# Substitutions in a minibinder against 4-hydroxybenzoyl-CoA thioesterase

The target is 4-hydroxybenzoyl-CoA thioesterase from Alphaproteobacteria.

Target sequence: MANLVYRRQFTVEWGHCDPAGIVFNSRFFEFFDWSAWRLFETALNVRPSELASVFGIVGIPLVDAKARFLKPAKFNDVADIASEVSEFRRSSFEVAHRISIGGELAVEGSETRVWAGRDPDDPAKMKGVPIPAAVIARFRAAA

Starting binder sequence: MDYLFYFYDVDPDGKKTFLGIIRAARFDDLEEESLKYTAEEGNKLEIRVTAEEFLDEDEEIIR

Co-folded model of the target and the binder:
């Protein structure tokens, strides 16, 4: 069983960097977020605005993440990100991310996200709801 | 929703030393503030992020 992997290349921009031209470590969580959404778009063939009408959820909010920074990324580096859902739970899932520069792993990370609808008891809040088996299958039905 | 950003220094043996914590609503809110937490030479930096809400339930892994 193979996981669907989303892959993308991007160039480090000056706006990502500290005054020494090194990417702020916190910025990598934004790269993870963008890549996680692109992975979901690829798997489910939906835009974020379509989640309510297609799946009855309001989002996939981040609730836990971590990253280990192995090699600094610099202005003008060409980075390759690879992202996949590594684990599904009842209403949450883990997305694994790897960012490489020049063929060397630079950042490895993971995110825990929730398949979230509106909380029926508090409409200002979100609540995890069961992930449909059909959705899970889309991430495991690789090529 | 606010996030708590935990910073750790990880030595080559895998031993983690807590460096500090930053609270922010957005990832880009902590760019300059995060510069004060750096790993020692030869060690690696690890950042853990938690949301202040949600993570209070155990769930079984679906395989």
């Amino acid at each position: 069983m193979a996981n669907l992997v989303y892959r993308r290349q991007f160039t480090v921009e000056w706006g990502h960097c500290d005054p020494a031209g090194i990417v702020f470590n916190s910025r990598f969580f934004e790269f993870f977020d963008w890549s996680a959404w692109r992975l979901f778009e690829t798997a489910l063939n939906v835009r974020p605005s379509e989640l309510a009408s297609v799946f009855g959820i309001v989002g996939i909010p981040l609730v836990d993440a971590k990253a280990r920074f192995l090699k600094p990324a610099k202005f003008n580096d060409v980075a390759d990100i690879a992202s996949e859902v590594s684990e599904f739970r009842r209403s949450s899932f883990e997305v694994a991310h790897r960012i490489s520069i020049g063929g060397e792993l630079a950042v490895e990370g993971s995110e825990t996200r929730v398949w979230a609808g509106r909380d029926p008891d508090d409409p200002a809040k979100m609540k995890g709801v069961p992930i449909p088996a059909a959705v899970i299958a889309r991430f495991r039905a690789a090529a | 929703m606010d996030y708590l950003f935990y910073f750790y220094d990880v030595d080559p043996d895998g031993k983690k030393t807590f460096l500090g914590i930053i609270r922010a609503a957005r990832f880009d809110d902590l760019e300059e503030e995060s510069l004060k937490y750096t790993a020692e030479e030869g060690n690696k930096l690890e950042i853990r992020v938690t949301a202040e809400e949600f993570l209070d339930e155990d769930e079984e892994i679906i395989r």

All structures here are computed, and every effect on binding is predicted rather than measured.

## L45E/E59K

Q: Binder Leu45, in strand 3, rests against target Asn25 and Phe69 and pairs with Phe69's backbone. Glu59, in helix 2, has no lasting contact. What does L45E/E59K do?

A: The mutant is predicted to bind far more weakly than the start, with no reliable placement on the target. Burying a charge against Phe69 is a likely cause, though Lys59 may contribute.

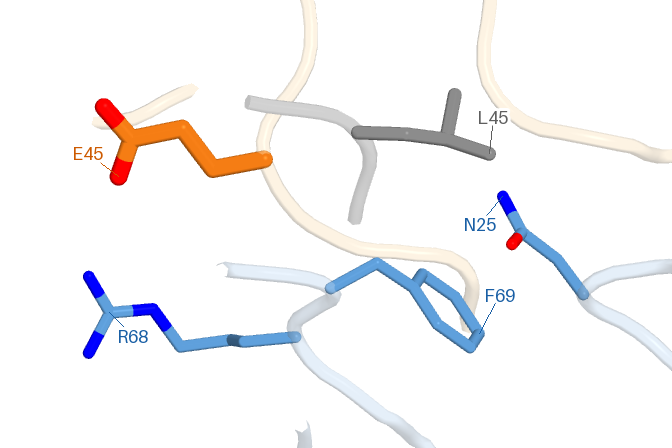
L45E beside target Asn25, Arg68 and Phe69, with the old side chain gray, the new one orange and target residues blue. These views use one predicted model apiece and draw its polar contacts as dashes; the description keeps to bonds found in a majority of the models.

## F27H/V49N

Q: Binder Phe27, in helix 1, touches target Phe29, Glu30 and Leu62. Val49, in strand 3, also meets Phe29 and pairs with target Ala65. How does F27H/V49N fare?

A: Much weaker binding is predicted, and no convincing complex forms. Both substitutions put polar groups where hydrophobic side chains probably need to cover Phe29.

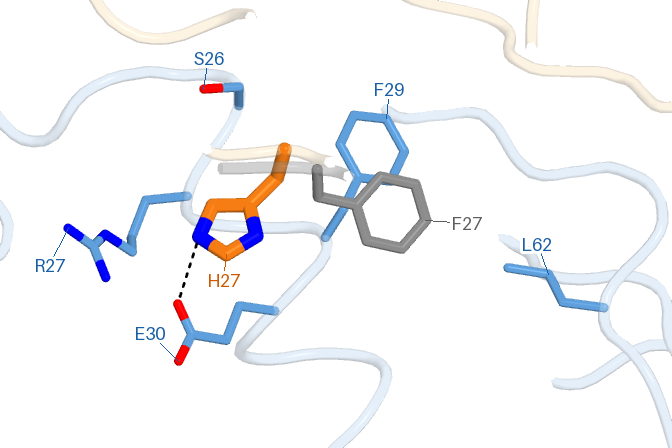
F27H with target Phe29, Glu30 and Leu62.

## E31D/E46D

Q: Binder Glu31, in helix 1, touches target Phe24 and forms a salt bridge with Arg27. Glu46, in strand 3, bridges to target Arg68. What follows from E31D/E46D?

A: Predicted binding is about the same, so the start remains the best design so far. Both aspartates keep the salt bridges, suggesting that a shorter acid still reaches these flexible arginines.

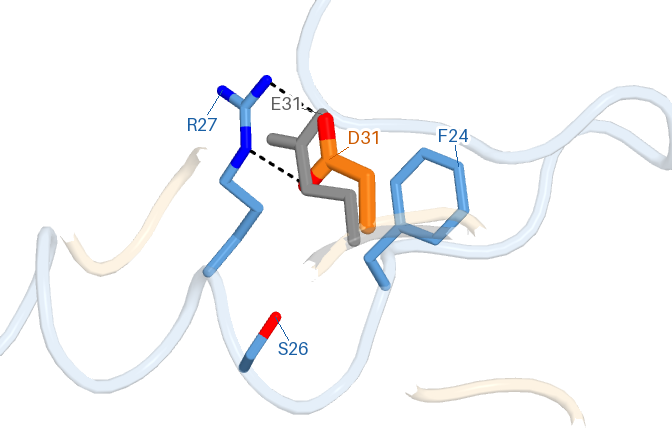
E31D with target Phe24, Ser26 and Arg27.

## E32D/I47T

Q: Binder Glu32, in helix 1, grazes target Phe24. Ile47, in strand 3, sits among target Asn25, Phe29 and Phe69 and pairs with Ala67. What does E32D/I47T do?

A: This mutant is predicted to bind far more weakly and finds no dependable pose. Threonine suits strands but is smaller and more polar, so poorer packing against the aromatic rings is plausible, although Asp32 cannot be excluded.

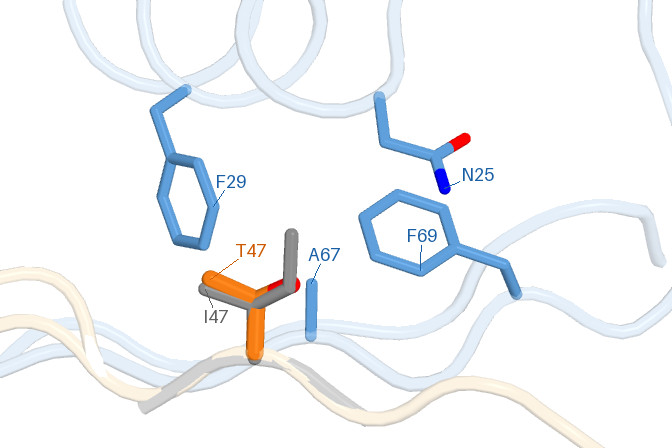
I47T with target Asn25, Phe29, Ala67 and Phe69.

## D58L/E60F

Q: Binder Asp58 and Glu60, in helix 2, make no consistent target contact. How does D58L/E60F compare?

A: It is predicted to bind more tightly, and both substitutions carry forward. Leu58 now meets target Val63, while Phe60 finds no stable partner. Elsewhere, binder Phe27 and Ile61 gain backbone hydrogen bonds to target Ser26 and Ser91, respectively. Hydrophobic cover for Val63 may explain the gain, but neither substitution is tested alone.

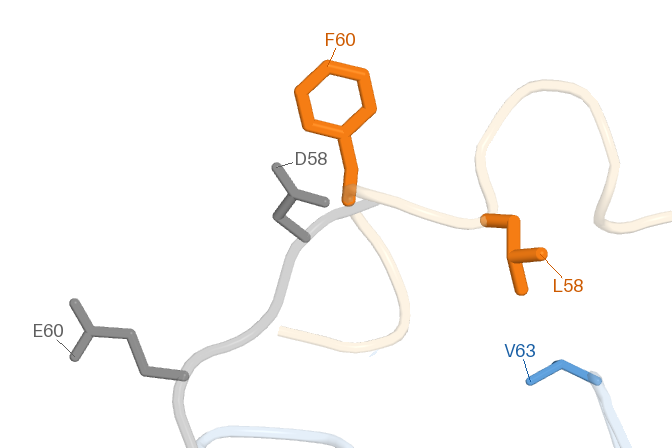
D58L/E60F near target Val63, with the old binder overlaid on the new pose.

## F27P/I62E

Q: Binder Phe27 lies against target Phe29, Glu30 and Leu62. Ile62, in helix 2, contacts target Ser92 and Thr112, with a backbone hydrogen bond to Ser92. What does F27P/I62E do?

A: The mutant is predicted to bind more weakly than the best design so far. Pro27 keeps the backbone bond to target Ser26 but loses the ring's packing, and Glu62 only brushes target Arg89 and Ser92. Either loss could account for the decline.

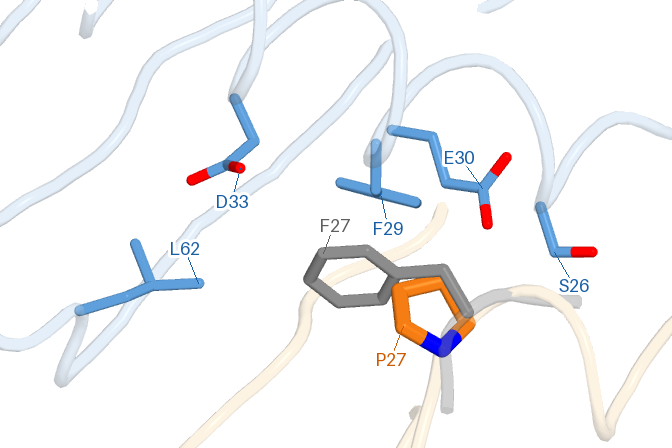
F27P with target Ser26, Phe29, Glu30 and Leu62.

## L30F/R48P

Q: Binder Leu30, in helix 1, touches target Ser26. Arg48, in strand 3, forms a salt bridge with target Asp64 and leans on Lys66. How does L30F/R48P fare?

A: Predicted binding is far weaker, with no trustworthy bound arrangement. Proline lacks both the charge and a backbone amide hydrogen, and probably distorts the strand that pairs with the target. The bulkier Phe30 may also crowd Ser26.

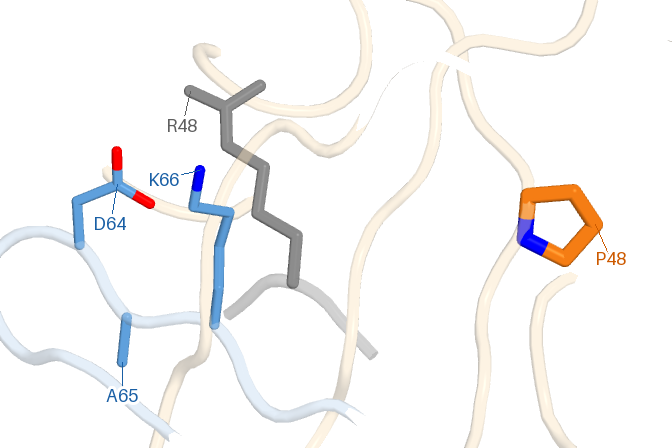
R48P near target Asp64, Ala65 and Lys66, with the mutant overlaid on the earlier design's pose.

## E32Y/R48F

Q: Binder Glu32 skims target Phe24, while binder Arg48 engages target Asp64 and Lys66. What happens when E32Y/R48F makes both aromatic?

A: The mutant is predicted to bind more weakly. Tyr32 settles against target Pro19 and Phe24, and Phe48 still touches Lys66, but the salt bridge disappears, as does packing by binder Val10 and Lys44 against target Arg68. The added aromatic contact apparently cannot repay these losses.

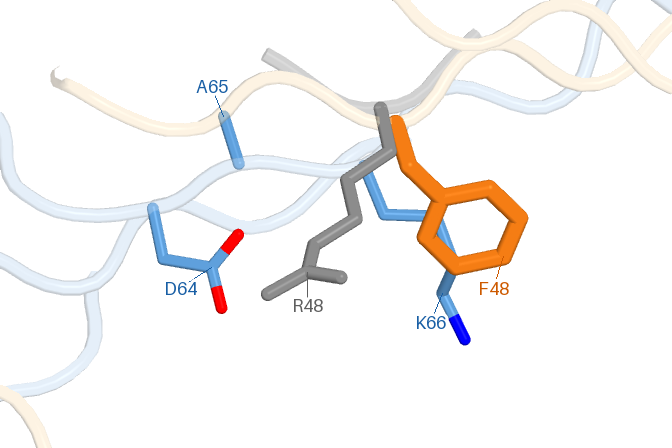
R48F with target Asp64, Ala65 and Lys66.

## K44I/I62K

Q: Binder Lys44, in strand 3, lies against target Arg68 and Leu70. Binder Ile62 sits by target Ser92 and Thr112. What does K44I/I62K do?

A: It is predicted to bind far more tightly and becomes the best design so far. Ile44 keeps the same partners. Lys62 retains Thr112, forms a salt bridge with target Asp64 and makes a backbone hydrogen bond to Arg89. Better charge matching is a plausible reason at both sites: a positive charge leaves an arginine's vicinity, and another arrives beside an aspartate. Their separate shares are unknown.

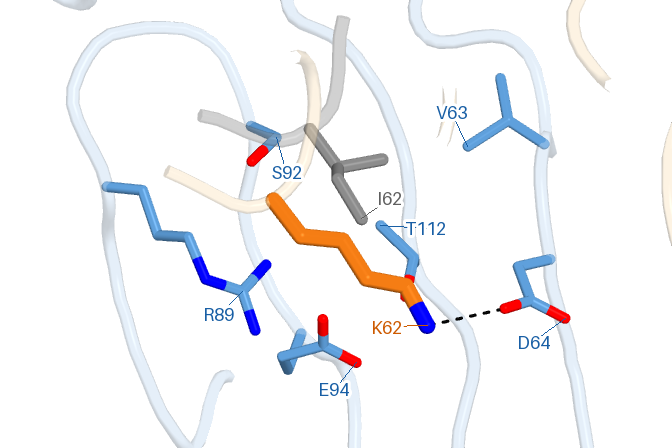
I62K with target Asp64, Arg89, Ser92 and Thr112.

## L35W/K62E

Q: Binder Leu35, in helix 1, touches target Asp18 and Phe24, and binder Lys62 bridges to target Asp64. How does L35W/K62E compare?

A: The prediction is much weaker binding. Trp35 adds a hydrogen bond to Asp18 and contact with target Pro19, but Glu62 loses the bridge and hardly reaches target Arg89. Repulsion from Asp64 is a likely cause, though tryptophan's bulk could matter too, since binder Ile47 loses touch with target Asn25.

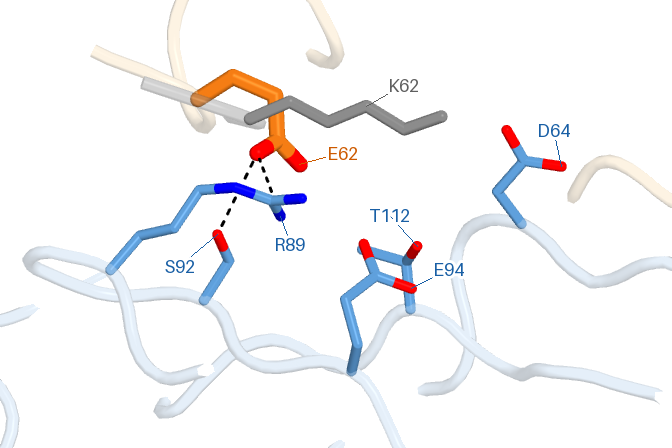
K62E with target Asp64, Arg89, Glu94 and Thr112.

## E31D/L58I

Q: Binder Glu31 meets target Phe24 and Arg27, and binder Leu58 rests on target Val63. What follows from E31D/L58I?

A: Predicted binding is essentially unchanged, and the mutant is not kept. Asp31 preserves the packing and salt bridge, while Ile58 shifts to target Asp64. Both substitutions conserve side-chain chemistry, which probably explains the tolerance.

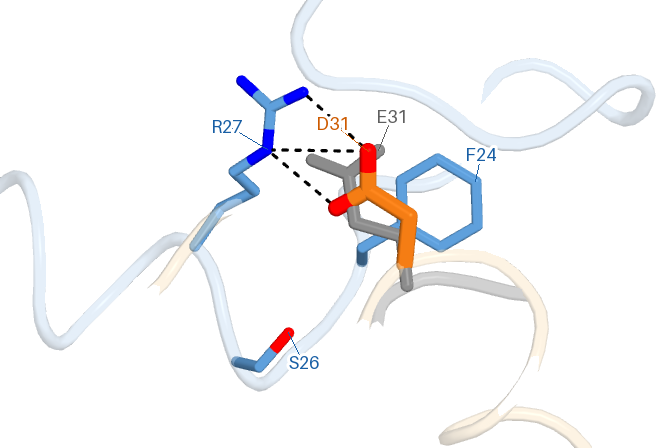
E31D beside target Phe24, Ser26 and Arg27.

## L30A/E31D

Q: In helix 1, binder Leu30 presses on target Ser26, and neighboring Glu31 contacts target Phe24 and Arg27. What does L30A/E31D do?

A: The mutant is predicted to bind more tightly, and both substitutions carry forward. Ala30 only grazes Ser26, which binder Phe5 in strand 1 now contacts, and Asp31 keeps its partners. A smaller residue at 30 may let the binder settle closer. Earlier mutants containing E31D show little change, which hints at Ala30 without isolating it.

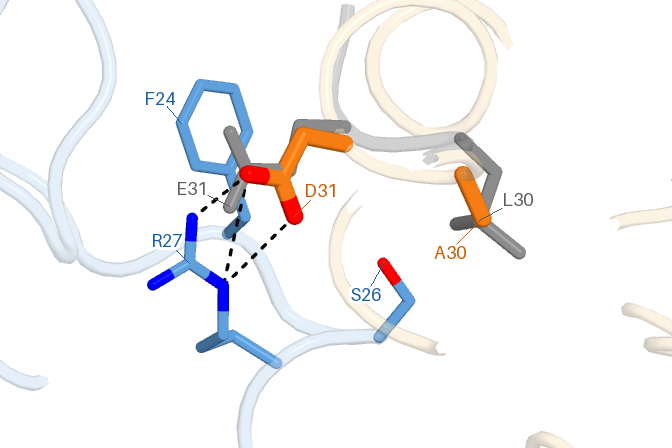
L30A/E31D with target Phe24, Ser26 and Arg27.

## D28K/L58I

Q: Binder Asp28, in helix 1, touches target Arg27, and binder Leu58 touches target Val63. How does D28K/L58I fare?

A: It is predicted to bind about as tightly, so the best design so far stands. Lys28 still lies against Arg27, and Ile58 again moves to target Asp64. Tolerance of the reversal suggests that charge at 28 matters little.

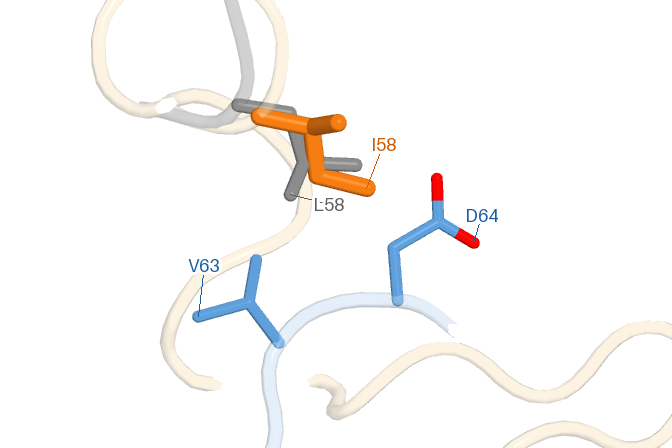
L58I with target Val63 and Asp64.

## M1W/D31W

Q: Binder Met1, in the terminal loop, lightly brushes target Leu62 and Met126. Binder Asp31 touches target Phe24 and bridges to Arg27. What does M1W/D31W do?

A: This mutant is predicted to bind far more weakly. Trp1 reaches target Pro61, and Trp31 keeps Phe24 but loses the salt bridge. Binder Phe5 and Leu35 also part from target Ser26 and Asp18, respectively. Lost charge pairing and added bulk may unseat helix 1, with Trp1's role unresolved.

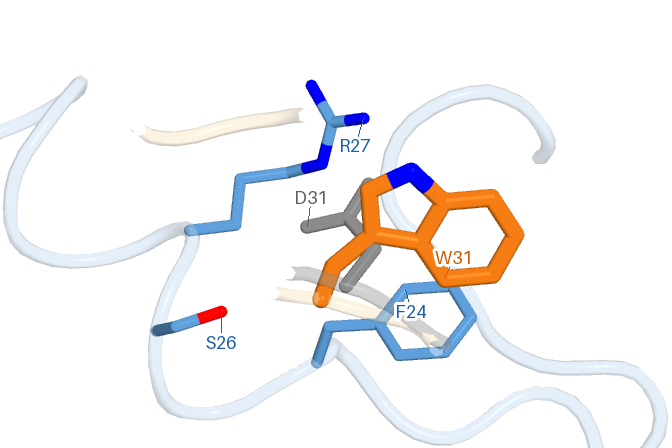
D31W with target Phe24, Ser26 and Arg27.

## D31L/L45T

Q: Binder Asp31 engages target Phe24 and Arg27, while binder Leu45 nestles against target Asn25 and Phe69. How does D31L/L45T compare?

A: Far weaker binding is predicted. Leu31 touches target Ser26 in place of the former partners. Thr45 keeps the backbone pairing with Phe69 but loses the side-chain packing. The missing salt bridge, the reduced hydrophobic contact or both could be responsible.

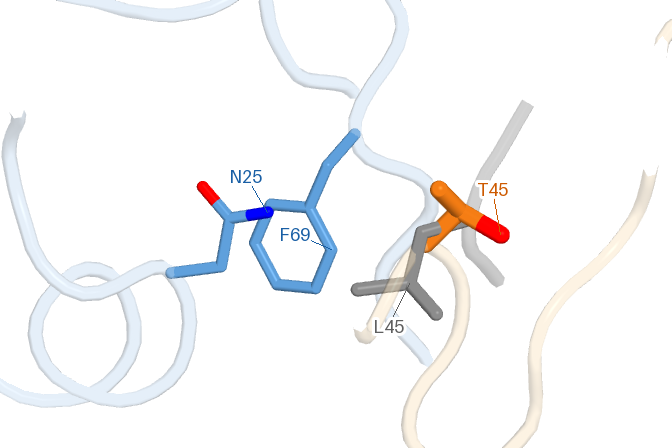
L45T with target Asn25 and Phe69.

## M1W/A51F

Q: Binder Met1 has only glancing contact with target Leu62 and Met126. Binder Ala51, in strand 3, touches target Val63 and pairs with its backbone. What does M1W/A51F do?

A: The mutant is predicted to bind much more weakly, and its placement on the target is uncertain. A phenyl ring probably cannot fit where the strands meet, although Trp1 may share responsibility.

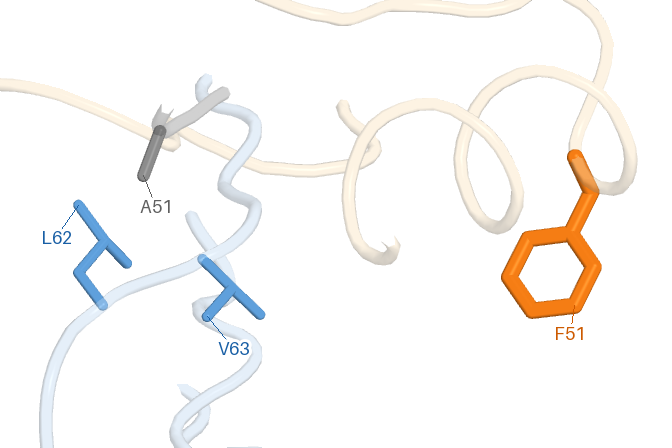
A51F near target Leu62 and Val63, with the mutant overlaid on the earlier design's pose.

## L30A/E31D/K44I/D58L/E60F/I62K

The best design overall is the L30A/E31D mutant, which also carries D58L/E60F and K44I/I62K. It is predicted to bind far more tightly than the start, with a confidently modeled interface.

Final binder sequence: MDYLFYFYDVDPDGKKTFLGIIRAARFDDADEESLKYTAEEGNILEIRVTAEEFLDELEFIKR

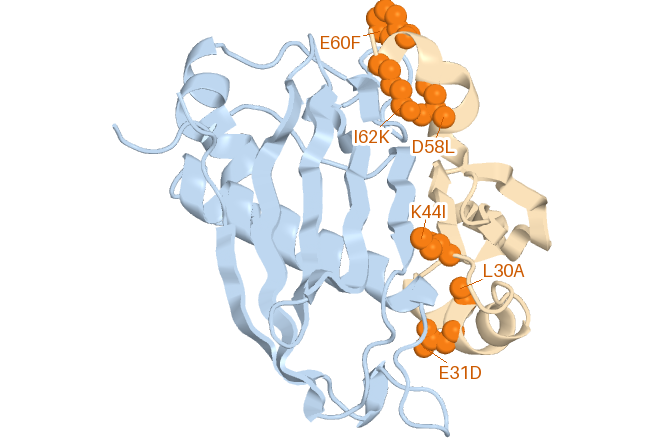
The final complex, with the target pale blue, the binder pale orange and side chains that differ from the start as orange spheres.

## What this target wants from a binder

The predictions favor a binder whose strand 3 pairs with the target backbone from Val63 to Phe69. Along it, they favor hydrophobic Leu45, Ile47 and Val49 over the target's Phe29 and Phe69 patch, and a small Ala51 beside target Val63. Uncharged Ile44 appears to suit target Arg68 and Leu70.

In helix 1, the favored pattern is aromatic Phe27, small Ala30, aliphatic Leu35 and an acid at 31 facing target Arg27. In helix 2, it is an aliphatic residue at 58 and a positive Lys62, which joins binder Arg48 in pairing with target Asp64.

Because the substitutions come in pairs, these single-position preferences remain inferences. The predictions argue against polar residues on strand 3's hydrophobic face, proline at 27 or 48, bulky rings at 31 or 51, an acid at 62, and giving up the salt bridges to target Arg27 and Asp64.